Variants of a minibinder against PqqD

The target is the pyrroloquinoline quinone biosynthesis peptide chaperone PqqD, from Alphaproteobacteria.

Target sequence: MKDRILISEESVPKFSSHVKLEFNKQREQWVVLAPEKLMVPDETSVAILKFCDGKSTIRSIIDKLTAQYKAKREVISRDVTGLIQDLADKGFMVTVNEGQD

Starting binder sequence: PSIREQIRDTQFQVVALAEILLKRMGGLSEITFRIPVKGLPEPVAVRVRIGPDSSEVYMNRPLSKEVKLEVYRSVLREAKRRLGL

The two are predicted to dock like this:
């Protein structure tokens, strides 16, 4: 792998094809599943990840979360972009706009 | 339950017990279990990491579902042993 995927407010994030966010009924917890890894995100990360459906821009995600949490947009923006960039760096997240015309 | 479901449940238990172990070890954030597997020259490493925004368990190589479950069960037994359970 050579080039880093850079995340911006125009990006439309979605999980890589072998990665998914799933609710585990037995444990009553959300998990991110990948072939050789299980990750248990905290509650605020789950709130962000639920919007990563390949249909919403990061701008739209930030706006929705800002309304929900009554927090400053700049704080929400930093948290959303940071999480999604981290997951893109790990190969768990990709962007639709990067692979489309 | 399916083997896939058993693996997932065992992974949850490993993370839960490893978190307790790590707190007892002075608040370390990561522990690695090394599990010998028949037919492999090196033990399989299973790493549990407890971070500020997530917890994760990772196996350092792919294995069949059946062997993977056995490895996670071995990790769980070792974690229980260290905790006196």

Every structure and every effect on binding described here is computed, not measured in an experiment.

1. We begin with R8I/D53G. In the binder's first helix, Arg8 forms a salt bridge with target Glu22 and rests on Leu33, while the binder's loop residue Asp53 shares a backbone hydrogen bond with target Asp42. The variant is a far better predicted binder and becomes the best design so far. Ile8 keeps the leucine contact, and Gly53 keeps the backbone bond. Isoleucine may suit the nonpolar surface, and glycine may relieve repulsion between aspartates, but we cannot divide the credit.

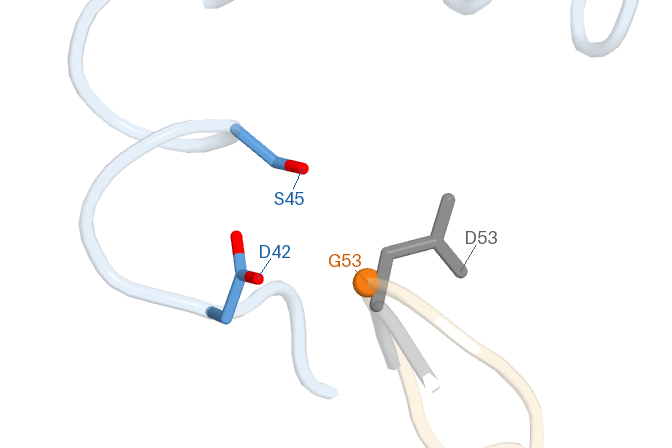
D53G near target Asp42 and Ser45, with the old side chain gray, the new residue orange and target residues blue. Each close-up shows one of several predicted models, with close polar atoms joined by dashes; only those that persist from model to model count as bonds in the text.

2. Next comes R4M/G53A. Binder Arg4 pairs with target Glu22 but lies near the target's similarly charged Lys20; binder Gly53 bonds to target Asp42. The modelled interaction is about the same, and neither change is kept. Met4 finds no lasting contact, so perhaps an attraction and a repulsion disappear together. Ala53 preserves the backbone bond.

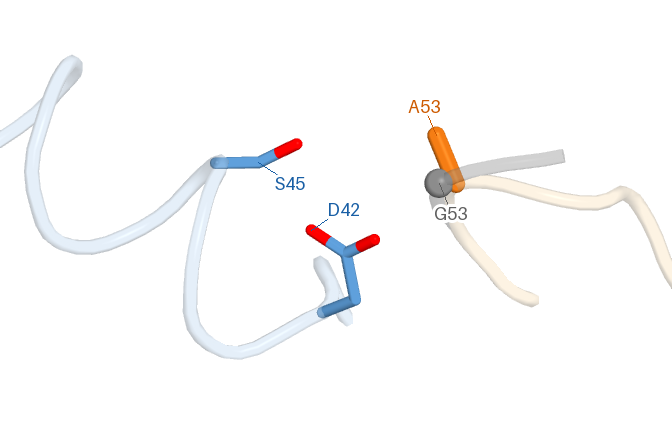
G53A beside target Asp42 and Ser45.

3. Q11R/V57I alters the binder on either side of a shared contact: Gln11 in the helix and Val57 in the third strand both touch target Leu38, and Val57 also bonds to its backbone. The predicted effect is strongly negative, and we drop the pair. The variant has no reliably modelled binding position, so contacts cannot tell us why, or which change is responsible.

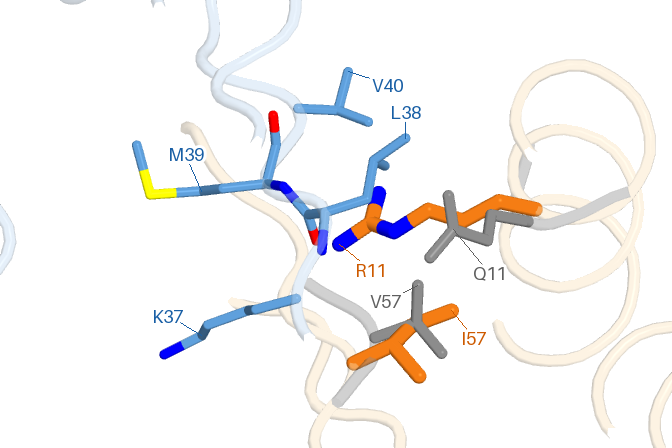
Q11R/V57I laid onto the earlier design's pose, with target Lys37, Leu38, Met39 and Val40.

4. R4H/Q11V replaces the arginine paired with target Glu22 and the glutamine against target Leu38. The predicted effect is neutral, so the best design so far stands. His4 hydrogen-bonds to Glu22, and Val11 still touches Leu38. Binder Ile8 gains target Asn24, while binder Val57 loses its packing on Leu38 and binder Lys68 its salt bridge to target Glu36. These shifts may roughly balance.

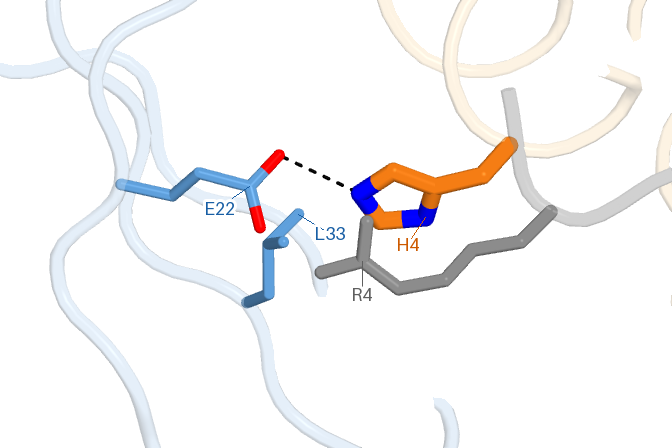
R4H with target Glu22 and Leu33.

5. Now consider F12I. The binder's Phe12 spreads its ring across target Asn24, Arg27, Gln29, Val31 and Val40. The modelled interaction gets much stronger, and we carry this change forward. Ile12 gives up Gln29 and Val40 but reaches target Leu38. Binder Gln13 now meets Arg27 and binder Val15 meets Val40, although binder Met59 loses its backbone bond to target Glu36. The smaller side chain plausibly lets the neighbouring helix residues settle against the target.

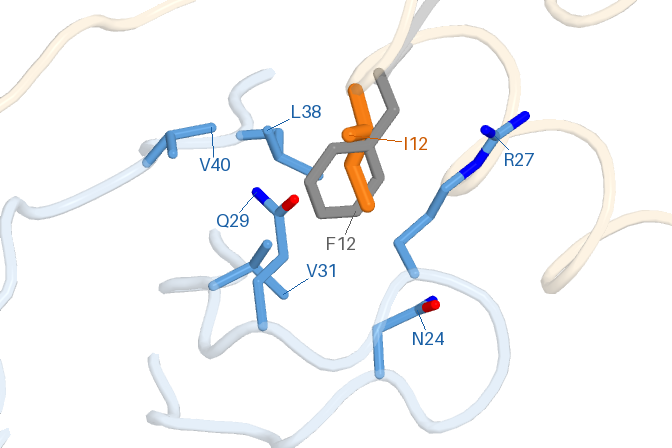
F12I among target Asn24, Arg27, Gln29, Val31, Leu38 and Val40.

6. S55K changes a strand serine whose backbone pairs with target Val40. Predicted binding hardly moves, and serine stays. Lys55 keeps the bond and leans on Val40, while binder Val15 loses that contact and binder Met59 regains its backbone bond. This looks like an even exchange.

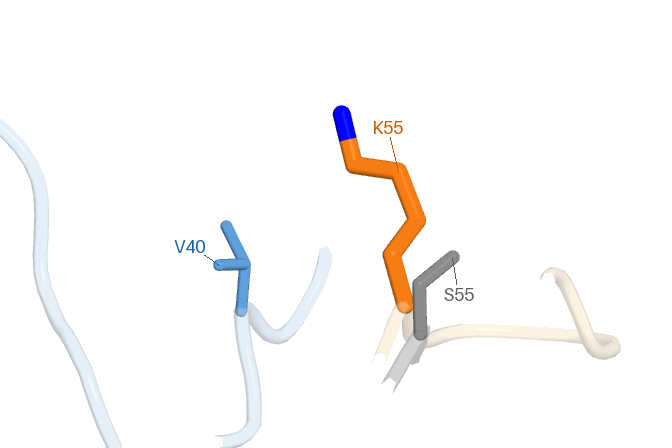
S55K next to target Val40.

7. E56K reverses a charge on the same strand. Binder Glu56 lies against target Lys37 and Met39 and forms salt bridges with target Lys37 and Lys90. The variant is a poorer predicted binder and is set aside. Lys56 touches Met39 and Lys90, but the salt bridges are gone. The likely cost is putting a positive charge among lysines that previously had an acidic partner.

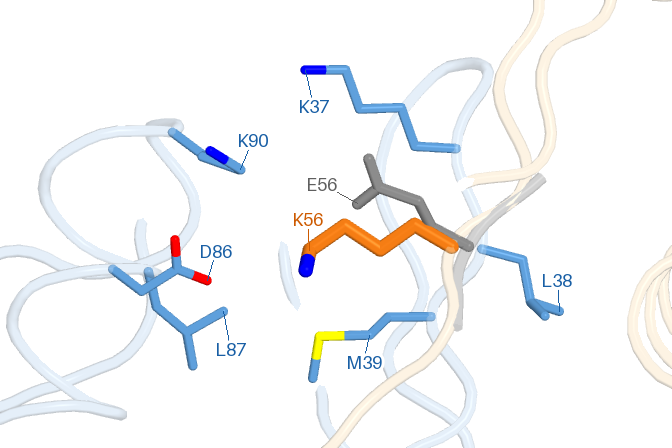
E56K with target residues including Lys37, Met39 and Lys90.

8. R4A trims the binder arginine near target Glu22 and Lys20. The modelled interaction is essentially unchanged, and we retain arginine. Ala4 has no persistent partner, suggesting that a salt bridge so close to a like charge offers little net benefit.

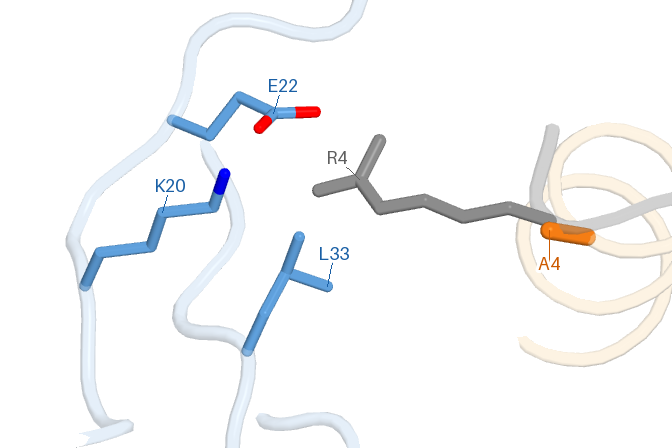
R4A near target Lys20, Glu22 and Leu33.

9. D9S/Q13Y concerns target Arg27, which forms a salt bridge with binder Asp9 and touches binder Gln13. The predicted effect is negligible, and neither change is adopted. Ser9 hydrogen-bonds to target Gln26 and Arg27, and Tyr13 lies against the arginine. The new hydrogen bonds may make up for the lost charge pair.

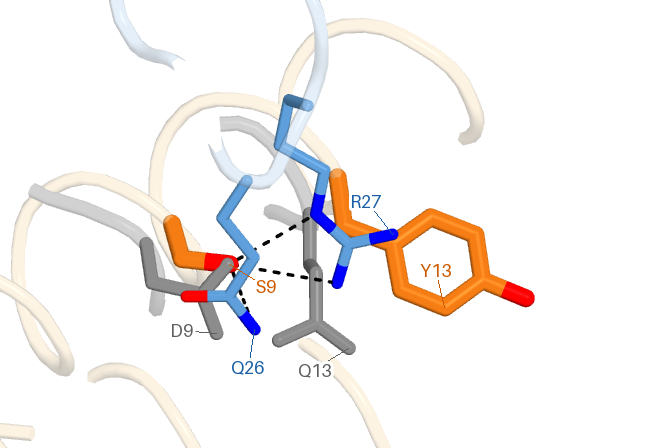
D9S/Q13Y beside target Gln26 and Arg27.

10. Q11I puts a branched, nonpolar side chain where binder Gln11 touches target Leu38. The modelled interaction gets much weaker, so glutamine remains. Ile11 still contacts Leu38, but binder Ile12 and Val57 no longer pack against it, despite contacts gained by binder Ile8 and Asp9 elsewhere. Isoleucine may crowd its neighbours off the leucine. Branching alone is an unlikely explanation, since the smaller valine is tolerated in variant 4, albeit alongside binder His4 and Phe12.

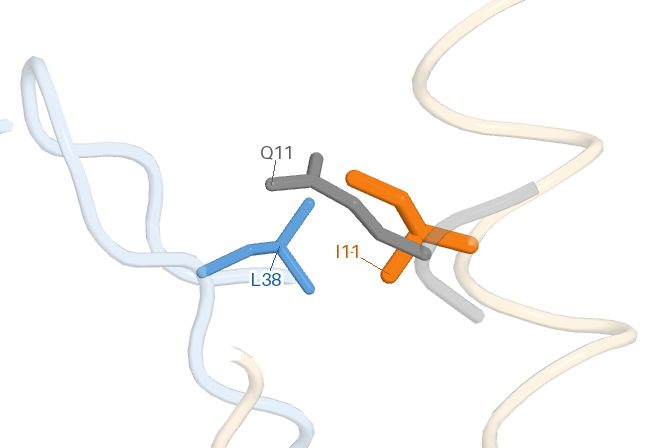
Q11I against target Leu38.

11. V15M/E56Y enlarges the valine on target Val40 and replaces the glutamate paired with target Lys37 and Lys90. This is a far poorer predicted binder, and we discard it. Met15 still touches Val40, and Tyr56 lies on target Lys37 and Met39 without salt bridges. Some hydrogen bonds form elsewhere, but binder Ile12 leaves target Leu38, and binder Gly53 loses its bonds to target Asp42 and Ser45. Losing the acid probably contributes, as in variant 7, though added bulk at either position may matter too.

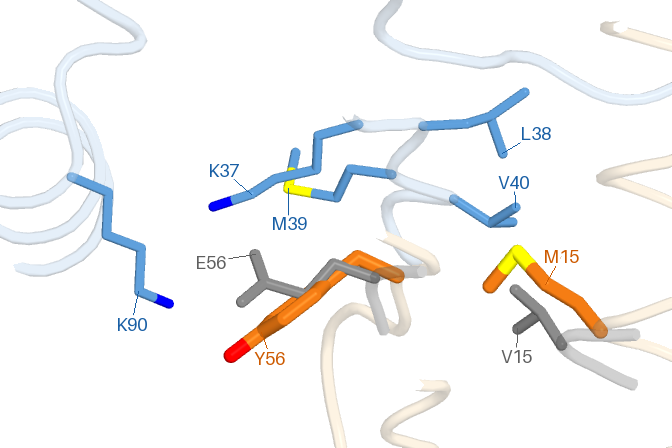
V15M/E56Y with target Lys37, Leu38, Met39, Val40 and Lys90.

12. In V57I/R61N, the binder's original valine packs and pairs with target Leu38, while its loop arginine only grazes target Glu36. Predicted binding stays level, and the pair is not kept. Ile57 preserves the valine's contacts, and Asn61 has no stable partner. This tolerance points to Q11R as the likelier problem in variant 3, although the surrounding design differs.

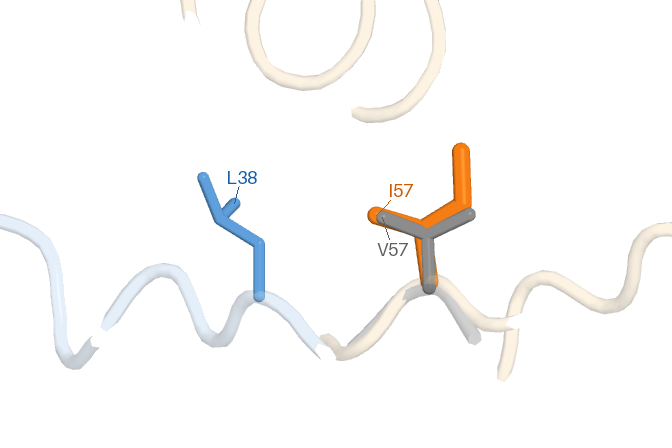
V57I beside target Leu38.

13. I8Y/Q13G takes us back to the helix, where binder Ile8 sits on target Leu33 and Leu38, and binder Gln13 on target Arg27. The predicted effect is negative, so we leave both changes behind. Tyr8 keeps the leucine contacts, Gly13 scarcely reaches Arg27, and binder Arg4 loses its salt bridge. Glycine removes packing and may loosen the helix, or tyrosine may fit less well; this variant cannot distinguish them.

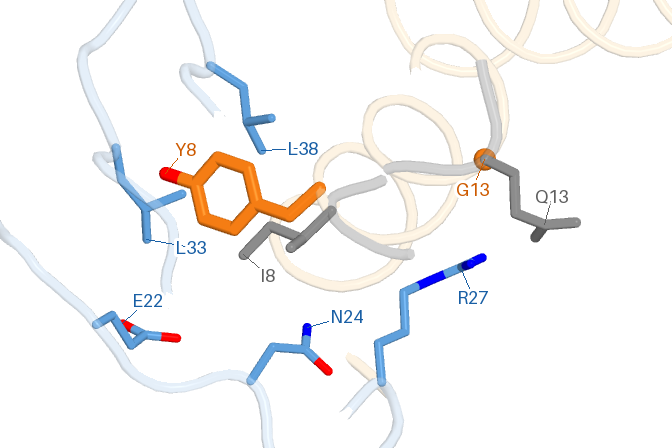
I8Y/Q13G with target Glu22, Asn24, Arg27, Leu33 and Leu38.

14. E5L replaces a binder helix glutamate that has no regular contact with the target. The variant is a comparable predicted binder and is not retained. Leu5 also stays out of contact, which probably explains the result, even though binder Ile12 and Met59 pick up contacts elsewhere.

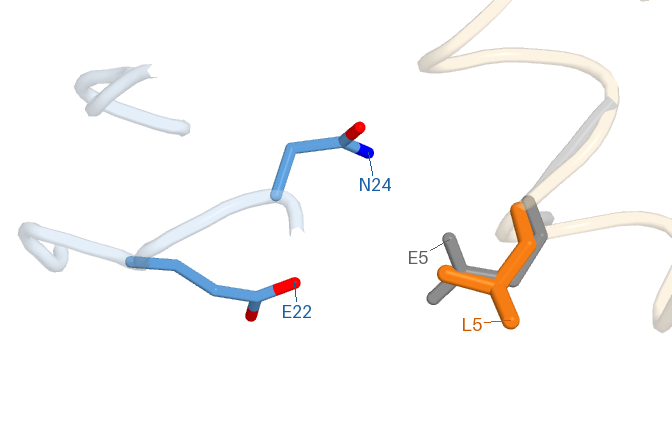
E5L with target Glu22 and Asn24.

15. G53R/S54M sits where the binder's loop enters its third strand. The Gly53 backbone bonds to target Asp42 and Ser45, and Ser54 touches target Pro41. The modelled interaction gets stronger, making this the best design so far. Arg53 keeps the Asp42 bond, loses the one to Ser45, and reaches a target helix, bonding to the Asp79 backbone and lying against Gly82 and Leu83. Met54 nestles among target Met39, Pro41 and Leu87. Together, the longer side chains probably bury more nonpolar surface.

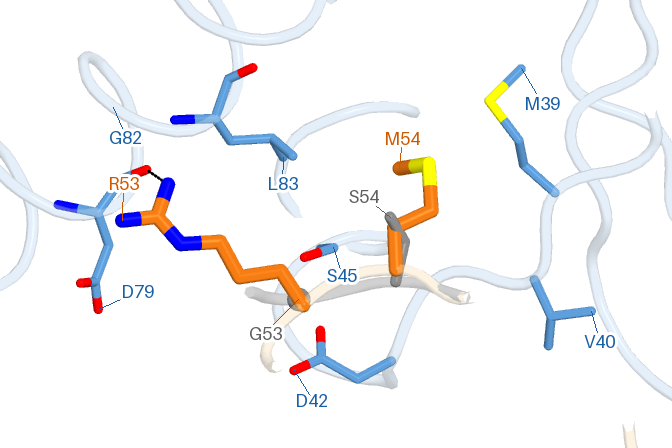
G53R/S54M with target residues including Met39, Asp42, Asp79, Gly82 and Leu83.

16. R4N/R53N replaces the binder arginine at target Glu22 and the one reaching target Asp79, Gly82 and Leu83. The predicted effect is neutral, and both arginines stay. Asn4 makes no lasting contact, while Asn53 bonds through its backbone to target Asp42 and Ser45 and still touches Leu83. Arginine therefore seems dispensable at position 53, hinting that binder Met54 matters, though no variant isolates it.

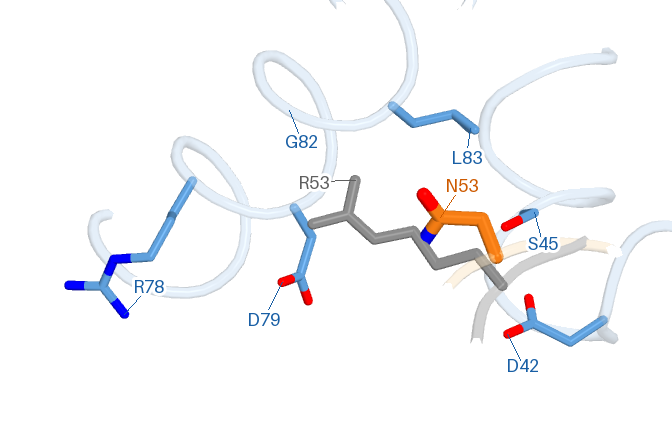
R53N with target Asp42, Ser45, Arg78, Asp79, Gly82 and Leu83.

17. I3L/I12L changes binder Ile3, which has no steady partner, and binder Ile12, which meets target Asn24, Arg27, Val31 and Leu38. The modelled interaction is about as strong as before, and neither change is kept. Leu3 remains out of contact. Leu12 holds the same partners and adds target Gln29, while binder Val15 loses target Val40. Either medium-sized aliphatic side chain appears to suit position 12.

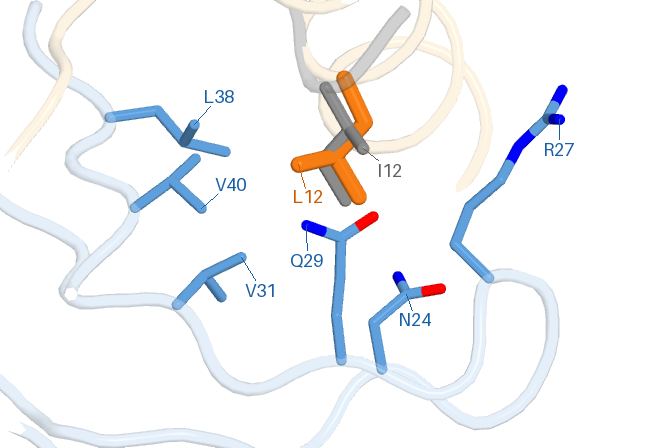
I12L among target Asn24, Arg27, Gln29, Val31, Leu38 and Val40.

The best design overall is variant 15, a far better predicted binder than the start, carrying R8I/F12I/D53R/S54M.

Final binder sequence: PSIREQIIDTQIQVVALAEILLKRMGGLSEITFRIPVKGLPEPVAVRVRIGPRMSEVYMNRPLSKEVKLEVYRSVLREAKRRLGL

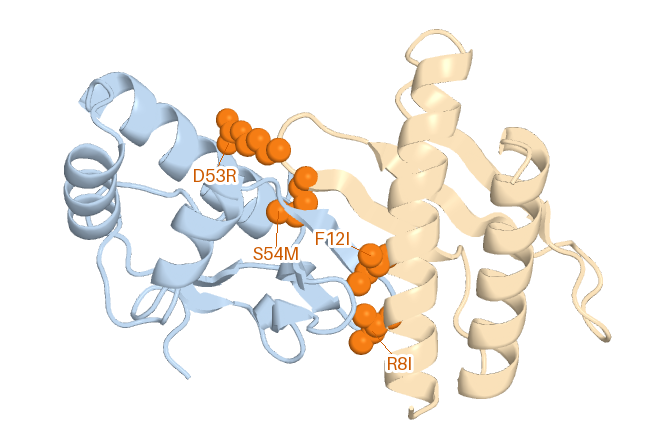
The final complex, with the target pale blue, the binder pale orange and side chains that differ from the start as orange spheres.

So what does PqqD want from a binder? The predictions favor a strand and adjoining loop whose backbone, at positions 53, 55 and 57, pairs with target Asp42, Val40 and Leu38. Along that stretch they favor glutamate at 56 facing target Lys37, valine or isoleucine at 57, and methionine at 54 against target Met39, Pro41 and Leu87, accompanied by arginine or asparagine at 53.

On the binder's helix, they favor isoleucine at 8 over the target's leucines, though it is never tested alone, and isoleucine or leucine rather than phenylalanine at 12. Glutamine at 11 appears to leave room for shared packing around target Leu38, while glutamine or tyrosine at 13 covers target Arg27. Binder positions 3, 4, 5, 9, 55 and 61 tolerate the changes tried.

The predictions argue against isoleucine at 11 and against replacing the acid at 56. With less certainty, because the evidence comes from paired changes, they also disfavor arginine at 11, aspartate at 53, and tyrosine at 8 combined with glycine at 13.